Designing a minibinder against a GDSL family lipase

Our target is a GDSL family lipase from Eubacteriales, with this sequence: MKTILCFGDSNTFGSVPGTGGRYGRKSRWPCRMERLLGEEYEVVAEGLPGRTTVFTDYIEPYRAGIEQIVPAVQSHAPDAVVILLGTNDTKARYHVSAQEIGFGMEELLLRLRTAYPFSEAPKVLLVAPAPLRCAPGAEFSAESVEKSRLLAPIFADIARRFGCAFFNAGEFAALGEDGIHFTPQDHETMARQAAEAVKALFD

Our starting binder is this: GLQKLTDDELIDLILDLIETVYEMIEEGNPKAAIEIILEEIEKYLDQMDDDNPDKAILIALYEAAKEAAAQ

Every structure and binding effect we discuss is computed, and none is measured.

We begin with three edits to the binder: aspartate in place of Thr20, tyrosine in place of Ile36, and glycine in place of Asp51. Thr20, on the first helix, rests against the target's Gly24, Lys26 and Ser27. Ile36, on the second, touches the target's Pro184, while Asp51, in a loop, has no lasting contact. Here's the takeaway: predicted binding improves. Asp20 hydrogen bonds to the target's Ser27 and Gly24 backbone, and Tyr36 spreads across its Val16, Pro17, Tyr23 and Pro184. The hydrogen bonds and the broader nonpolar coverage may both help, though we cannot separate them. This variant becomes the current lead.

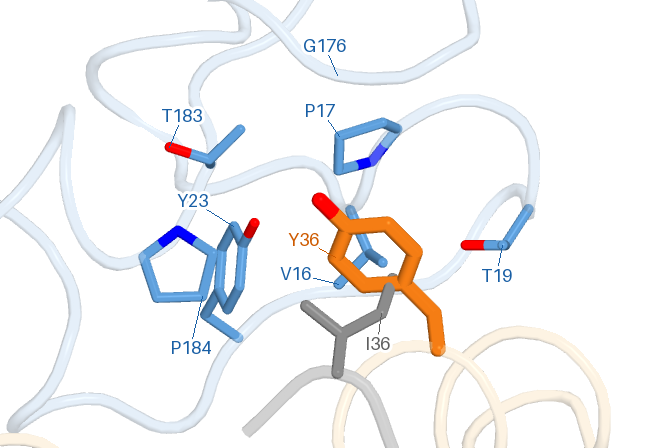
Tyrosine (orange) replaces Ile36 (gray) among target residues (blue) including Val16, Pro17, Tyr23 and Pro184. Only one of the repeated predictions is pictured each time, with dashes for its possible hydrogen bonds; some don't hold up in repeat predictions, and the text doesn't count them.

Next come aspartate in place of Leu5 and glutamate in place of Tyr44. Leu5, in the opening loop, touches the target's Gln185. Tyr44, on the second helix, lies against the target's Pro184 and Gln185, hydrogen bonding to the latter's backbone. Placed in the current lead, these edits shift predicted binding very unfavorably. The variant cannot be positioned reliably on the target, so we drop it. Two packing side chains have become acids, which are probably costly to shield from water.

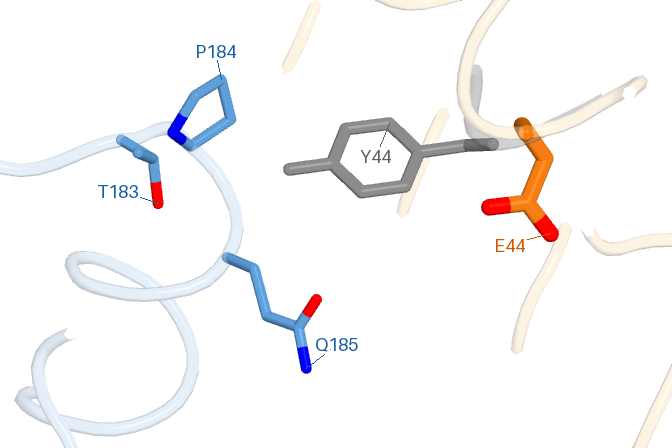
Glutamate replaces Tyr44, overlaid on the earlier pose beside the target's Thr183, Pro184 and Gln185.

Now consider leucine in place of Tyr36 and methionine in place of Tyr44, the two rings that meet the target's Pro184. The predicted effect on binding is negative. Leu36 reaches only that proline, Met44 makes no stable contact, and the binder's Gln3, Leu5 and Leu13 lose their hold too. This suggests that hydrophobicity alone cannot replace the rings' breadth, and both tyrosines stay.

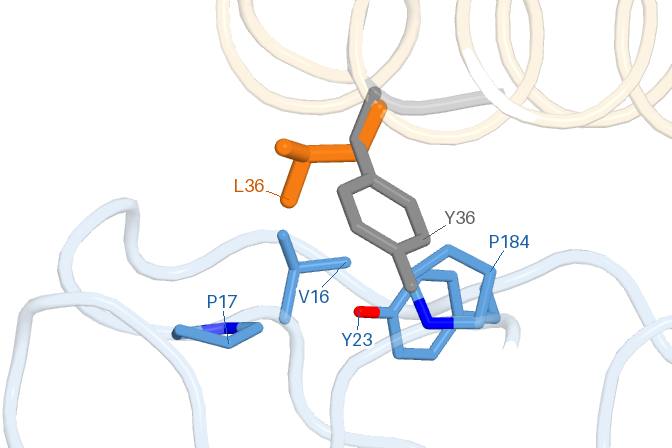
Leucine replaces Tyr36, with the old binder overlaid on the new pose, near the target's Val16, Pro17, Tyr23 and Pro184.

What about aspartate in place of Glu23, with phenylalanine in place of Tyr36? Glu23, on the first helix, touches the target's Gly24 and hydrogen bonds to its Arg25 backbone, while Tyr36 covers the nonpolar patch. This variant's predicted affinity is roughly maintained. The shorter Asp23 loses those contacts, but Phe36 keeps all of tyrosine's partners, so the ring seems to matter more than its hydroxyl. We keep the current lead.

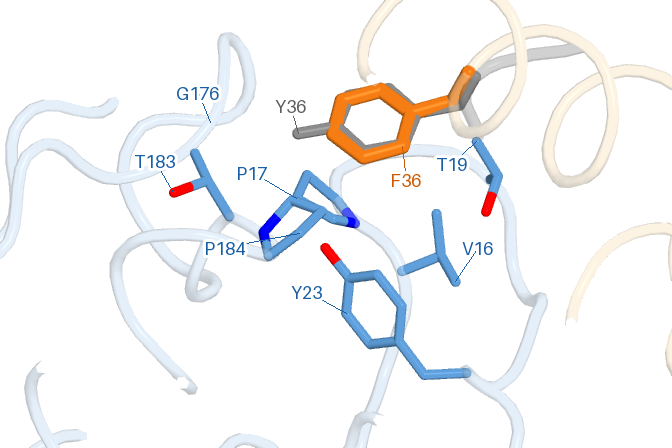
Phenylalanine replaces Tyr36 beside the target's Val16, Pro17, Tyr23 and Pro184.

We turn to glutamine in place of Asn29 and serine in place of Ala32. Asn29, in the loop between the first two helices, hydrogen bonds to the target's Arg22 backbone, and Ala32, on the second helix, touches its Thr19. The takeaway here is that computed binding improves. Both new residues keep the same partners. Elsewhere, the binder's Asp20 and Pro30 lose some packing, and its Glu9 approaches the target's similarly charged Glu188. These contacts do not explain the gain. Both edits enter the current lead.

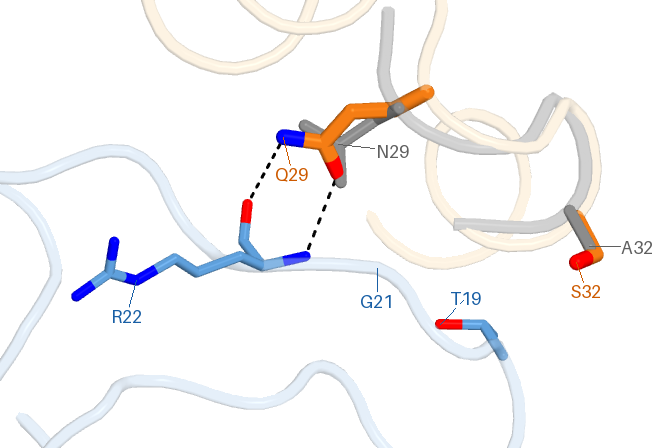
Glutamine and serine replace Asn29 and Ala32 near the target's Thr19, Gly21 and Arg22.

Take threonine in place of Glu19, lysine in place of Glu23, and arginine in place of Tyr36. Glu19, on the first helix, forms a salt bridge with the target's Lys26, Glu23 now only grazes its Gly24, and Tyr36 spans the nonpolar patch. Together, these edits shift modelled binding sharply for the worse. Thr19 and Lys23 find no lasting partners. Arg36 pairs with the target's Glu177 but retains only Val16 from the patch. The new salt bridge apparently cannot repay the lost one and the lost ring, and we discard the variant.

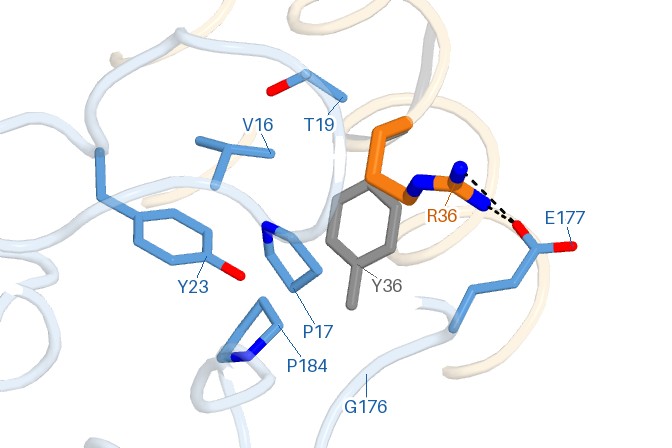
Arginine replaces Tyr36 near the target's Val16, Tyr23, Glu177 and Pro184.

Here is tyrosine in place of Leu2, with proline in place of Asp20. Leu2, in the opening loop, touches the target's Phe172, and Asp20 hydrogen bonds to its Gly24 and Ser27. The effect on predicted binding is negative. Tyr2 moves to the target's Ala174, while Pro20 touches its Gly24 without either hydrogen bond. Losing those bonds is a plausible cause, and proline may strain the helix, though Tyr2 could contribute. Neither edit is kept.

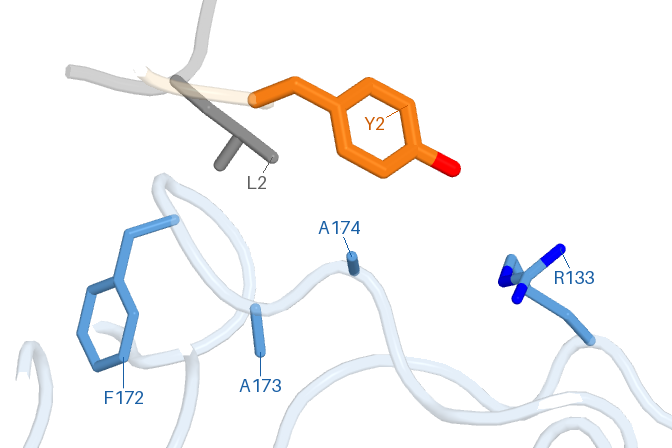
Tyrosine replaces Leu2 near the target's Phe172, Ala173 and Ala174.

Next we have valine in place of Ile11 and asparagine in place of Glu40. Ile11, on the first helix, has no regular target partner, while Glu40, on the second, leans on the target's Pro184. The variant's expected affinity is about the same. Asn40 still meets that proline, so a charge seems unnecessary here. The binder's Tyr36 slips off the target's Tyr23 without evident cost. The current lead stands.

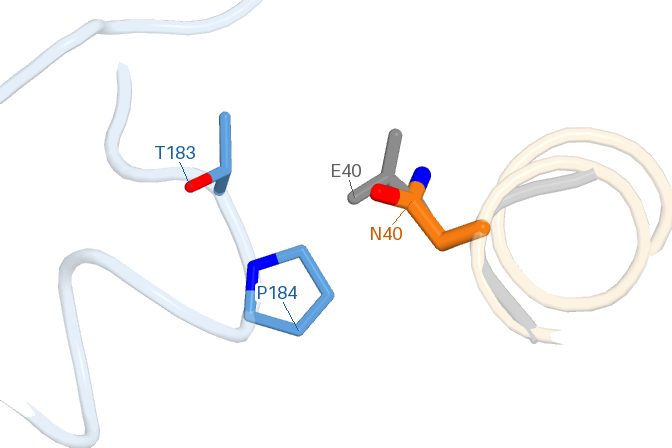
Asparagine replaces Glu40 beside the target's Thr183 and Pro184.

Suppose we put glutamate in place of Gln29 and leucine in place of Tyr36. Gln29 hydrogen bonds to the target's Arg22 backbone, and Tyr36 lies across the nonpolar patch. Here's the takeaway: predicted binding deteriorates severely. No trustworthy arrangement of the complex emerges, so we can only infer the reasons. Leucine covered less of the patch earlier, and glutamate, unlike glutamine, normally cannot donate a side-chain hydrogen bond. We leave both behind.

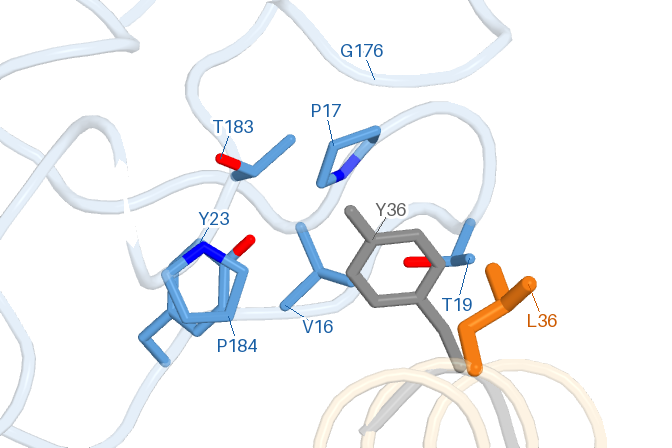
Leucine replaces Tyr36, overlaid on the earlier pose near the target's Val16, Pro17, Tyr23 and Pro184.

Now try tyrosine in place of Asp16 and valine in place of Ile37. Asp16, on the first helix, forms salt bridges with the target's Arg32 and Arg35, and Ile37, on the second, touches its Tyr23. The computed effect on binding is negative. Tyr16 lies along the target's Lys26, Arg32 and Arg35, hydrogen bonding to the last. Val37 still reaches the target's Tyr23, though Tyr36 no longer does. Removing an acid from this basic surface may hurt, even with the binder's Asp12 taking up a salt bridge, but the smaller valine could also matter. Neither edit goes forward.

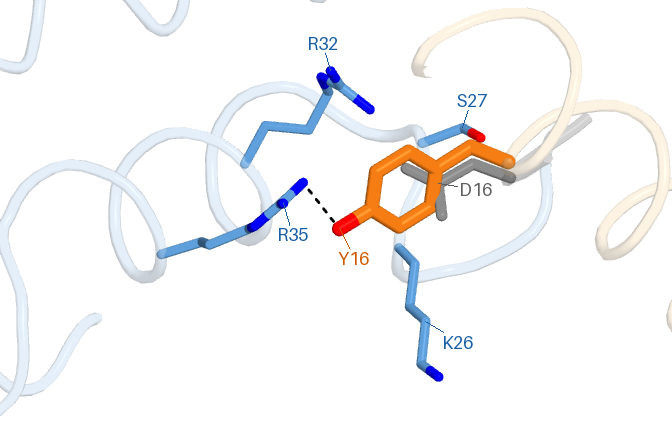
Tyrosine replaces Asp16 among the target's Lys26, Ser27, Arg32 and Arg35.

Another variant has serine in place of Gly1, aspartate in place of Glu19, and asparagine in place of Glu40. Gly1 has no settled contact, Glu19 pairs with the target's Lys26, and Glu40 touches its Pro184. Predicted affinity is essentially maintained. Ser1 brushes the target's Phe172, Asn40 keeps the proline contact, and Asp19 preserves the salt bridge, suggesting that either acid serves. The current lead is unchanged.

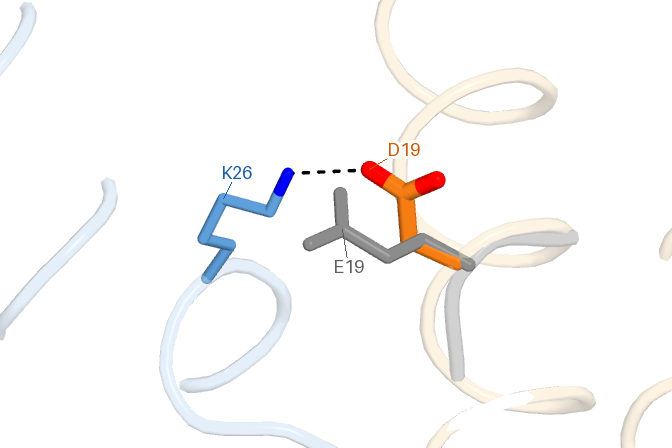
Aspartate replaces Glu19 beside the target's Lys26.

Consider alanine in place of Glu23 and arginine in place of Ser32. Glu23 skims the target's Gly24, and Ser32 sits against its Thr19. The takeaway for this pair is that modelled binding holds steady. Ala23 has no stable contact, and Arg32 touches the same threonine without gaining a salt bridge. Both positions probably lie at the tolerant rim of the interface. We adopt neither edit.

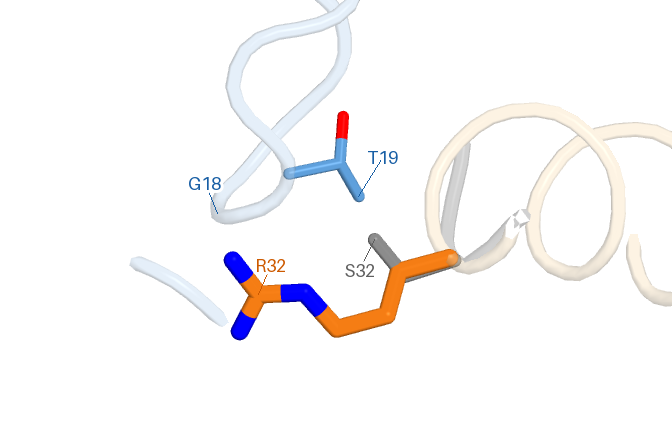
Arginine replaces Ser32 near the target's Gly18 and Thr19.

Then there is aspartate in place of Gln3, with phenylalanine in place of Tyr36. Gln3, in the opening loop, uses its backbone to hydrogen bond to the target's Gln185, and Tyr36 occupies the nonpolar patch. Placed in the current lead, these edits leave predicted binding about where it was. Both positions keep their contacts, presumably because a backbone bond can survive a side-chain change and phenylalanine still supplies a ring. We stay with the current lead.

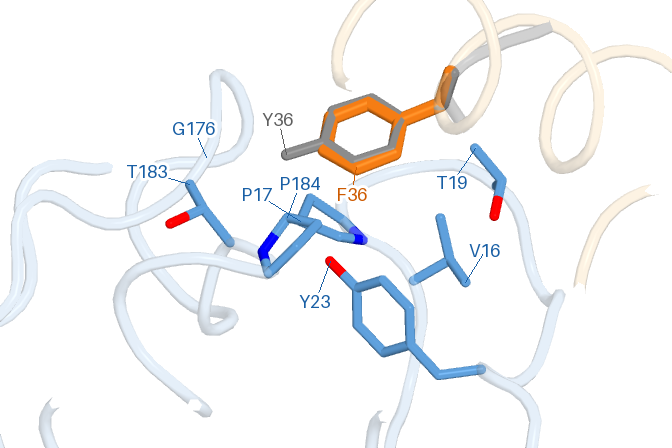
Phenylalanine replaces Tyr36 among the target's Val16, Pro17, Tyr23 and Pro184.

What happens with glutamate in place of Asp16, tyrosine in place of Pro30, and valine in place of Ile37? Asp16 bridges the target's Arg32 and Arg35, the loop residue Pro30 lightly brushes its Thr19, Gly20 and Gly21, and Ile37 meets its Tyr23. The predicted effect on binding is strongly negative. Glu16 keeps both salt bridges but nears the target's Glu188, and Tyr30 rests on its Gly20. Val37 holds the target's Tyr23, while Tyr36 again loses it. Charge repulsion, a loop loosened without proline, or the smaller valine could each contribute. We set this variant aside.

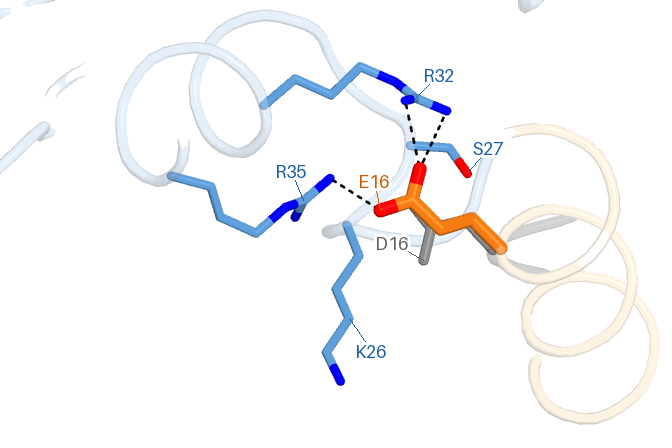
Glutamate replaces Asp16 near the target's Lys26, Ser27, Arg32 and Arg35.

We move to asparagine in place of Glu40, asparagine in place of Asp46, and lysine in place of Leu61. Glu40 touches the target's Pro184, while Asp46 and Leu61, on the second and third helices, have no persistent target contact. This variant's computed affinity is broadly maintained. Asn40 keeps its partner and the other two remain unengaged, which likely explains why little changes. These edits are not retained.

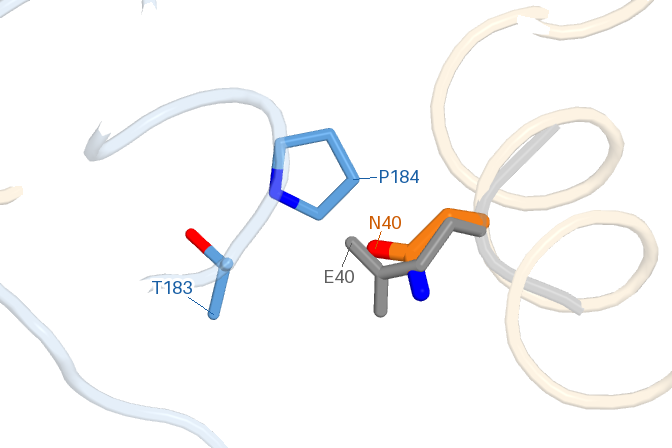
Asparagine replaces Glu40 next to the target's Thr183 and Pro184.

Now take arginine in place of Asp20, glutamate in place of Gln29, and asparagine in place of Ala33. Asp20 hydrogen bonds to the target's Gly24 and Ser27, Gln29 bonds to its Arg22 backbone, and Ala33, on the second helix, touches its Thr19. Here's the takeaway: predicted binding deteriorates greatly. We have no dependable picture of the new contacts. A long, positive arginine probably fits poorly where a short acid accepted hydrogen bonds, but glutamate at 29 has accompanied a steep decline before, and Asn33 may crowd its site. The variant is dropped.

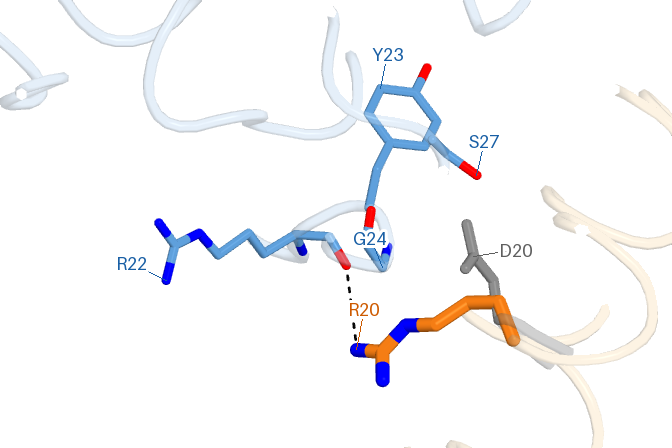
Arginine replaces Asp20, shown with the target's Arg22, Tyr23, Gly24 and Ser27.

Our best design overall therefore carries aspartate in place of Thr20, glutamine in place of Asn29, serine in place of Ala32, tyrosine in place of Ile36, and glycine in place of Asp51. It is predicted to bind far better than the starting binder, with a confidently modelled interface, and this is its sequence: GLQKLTDDELIDLILDLIEDVYEMIEEGQPKSAIEYILEEIEKYLDQMDDGNPDKAILIALYEAAKEAAAQ

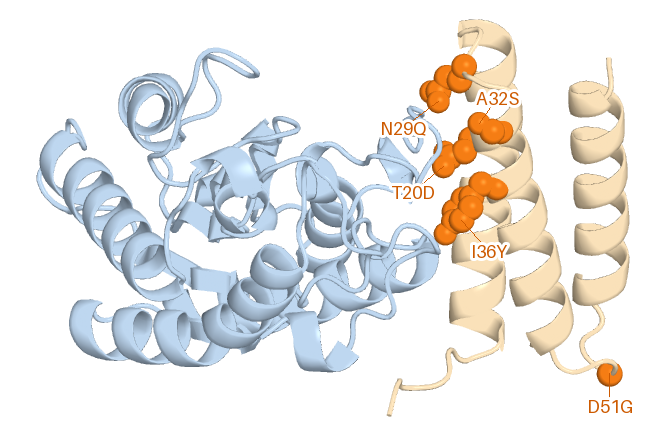
The whole complex shows the target in pale blue and the binder in pale orange, with side chains changed from the start as orange spheres.

So what does this target want? Since the edits all came in groups, our reading of each position is an inference. The predictions favor an aromatic ring at binder position 36, tyrosine or phenylalanine, over the target's Val16, Pro17, Tyr23 and Pro184. They also favor keeping the binder's Tyr44 and Leu5 against the target's Gln185, and Ile37 against its Tyr23. For polar contacts, they favor aspartate at 20 for the target's Gly24 and Ser27, glutamine at 29 for its Arg22 backbone, aspartate at 16 for its Arg32 and Arg35, and either acid at 19 for its Lys26.

Binder positions 3, 23, 32 and 40 appear to tolerate some variety. What the predictions discourage, in the combinations we have seen, is leucine or arginine at 36, proline or arginine at 20, glutamate at 29, acids at 5 and 44, methionine at 44, and larger side chains at 16 or 30 alongside valine at 37.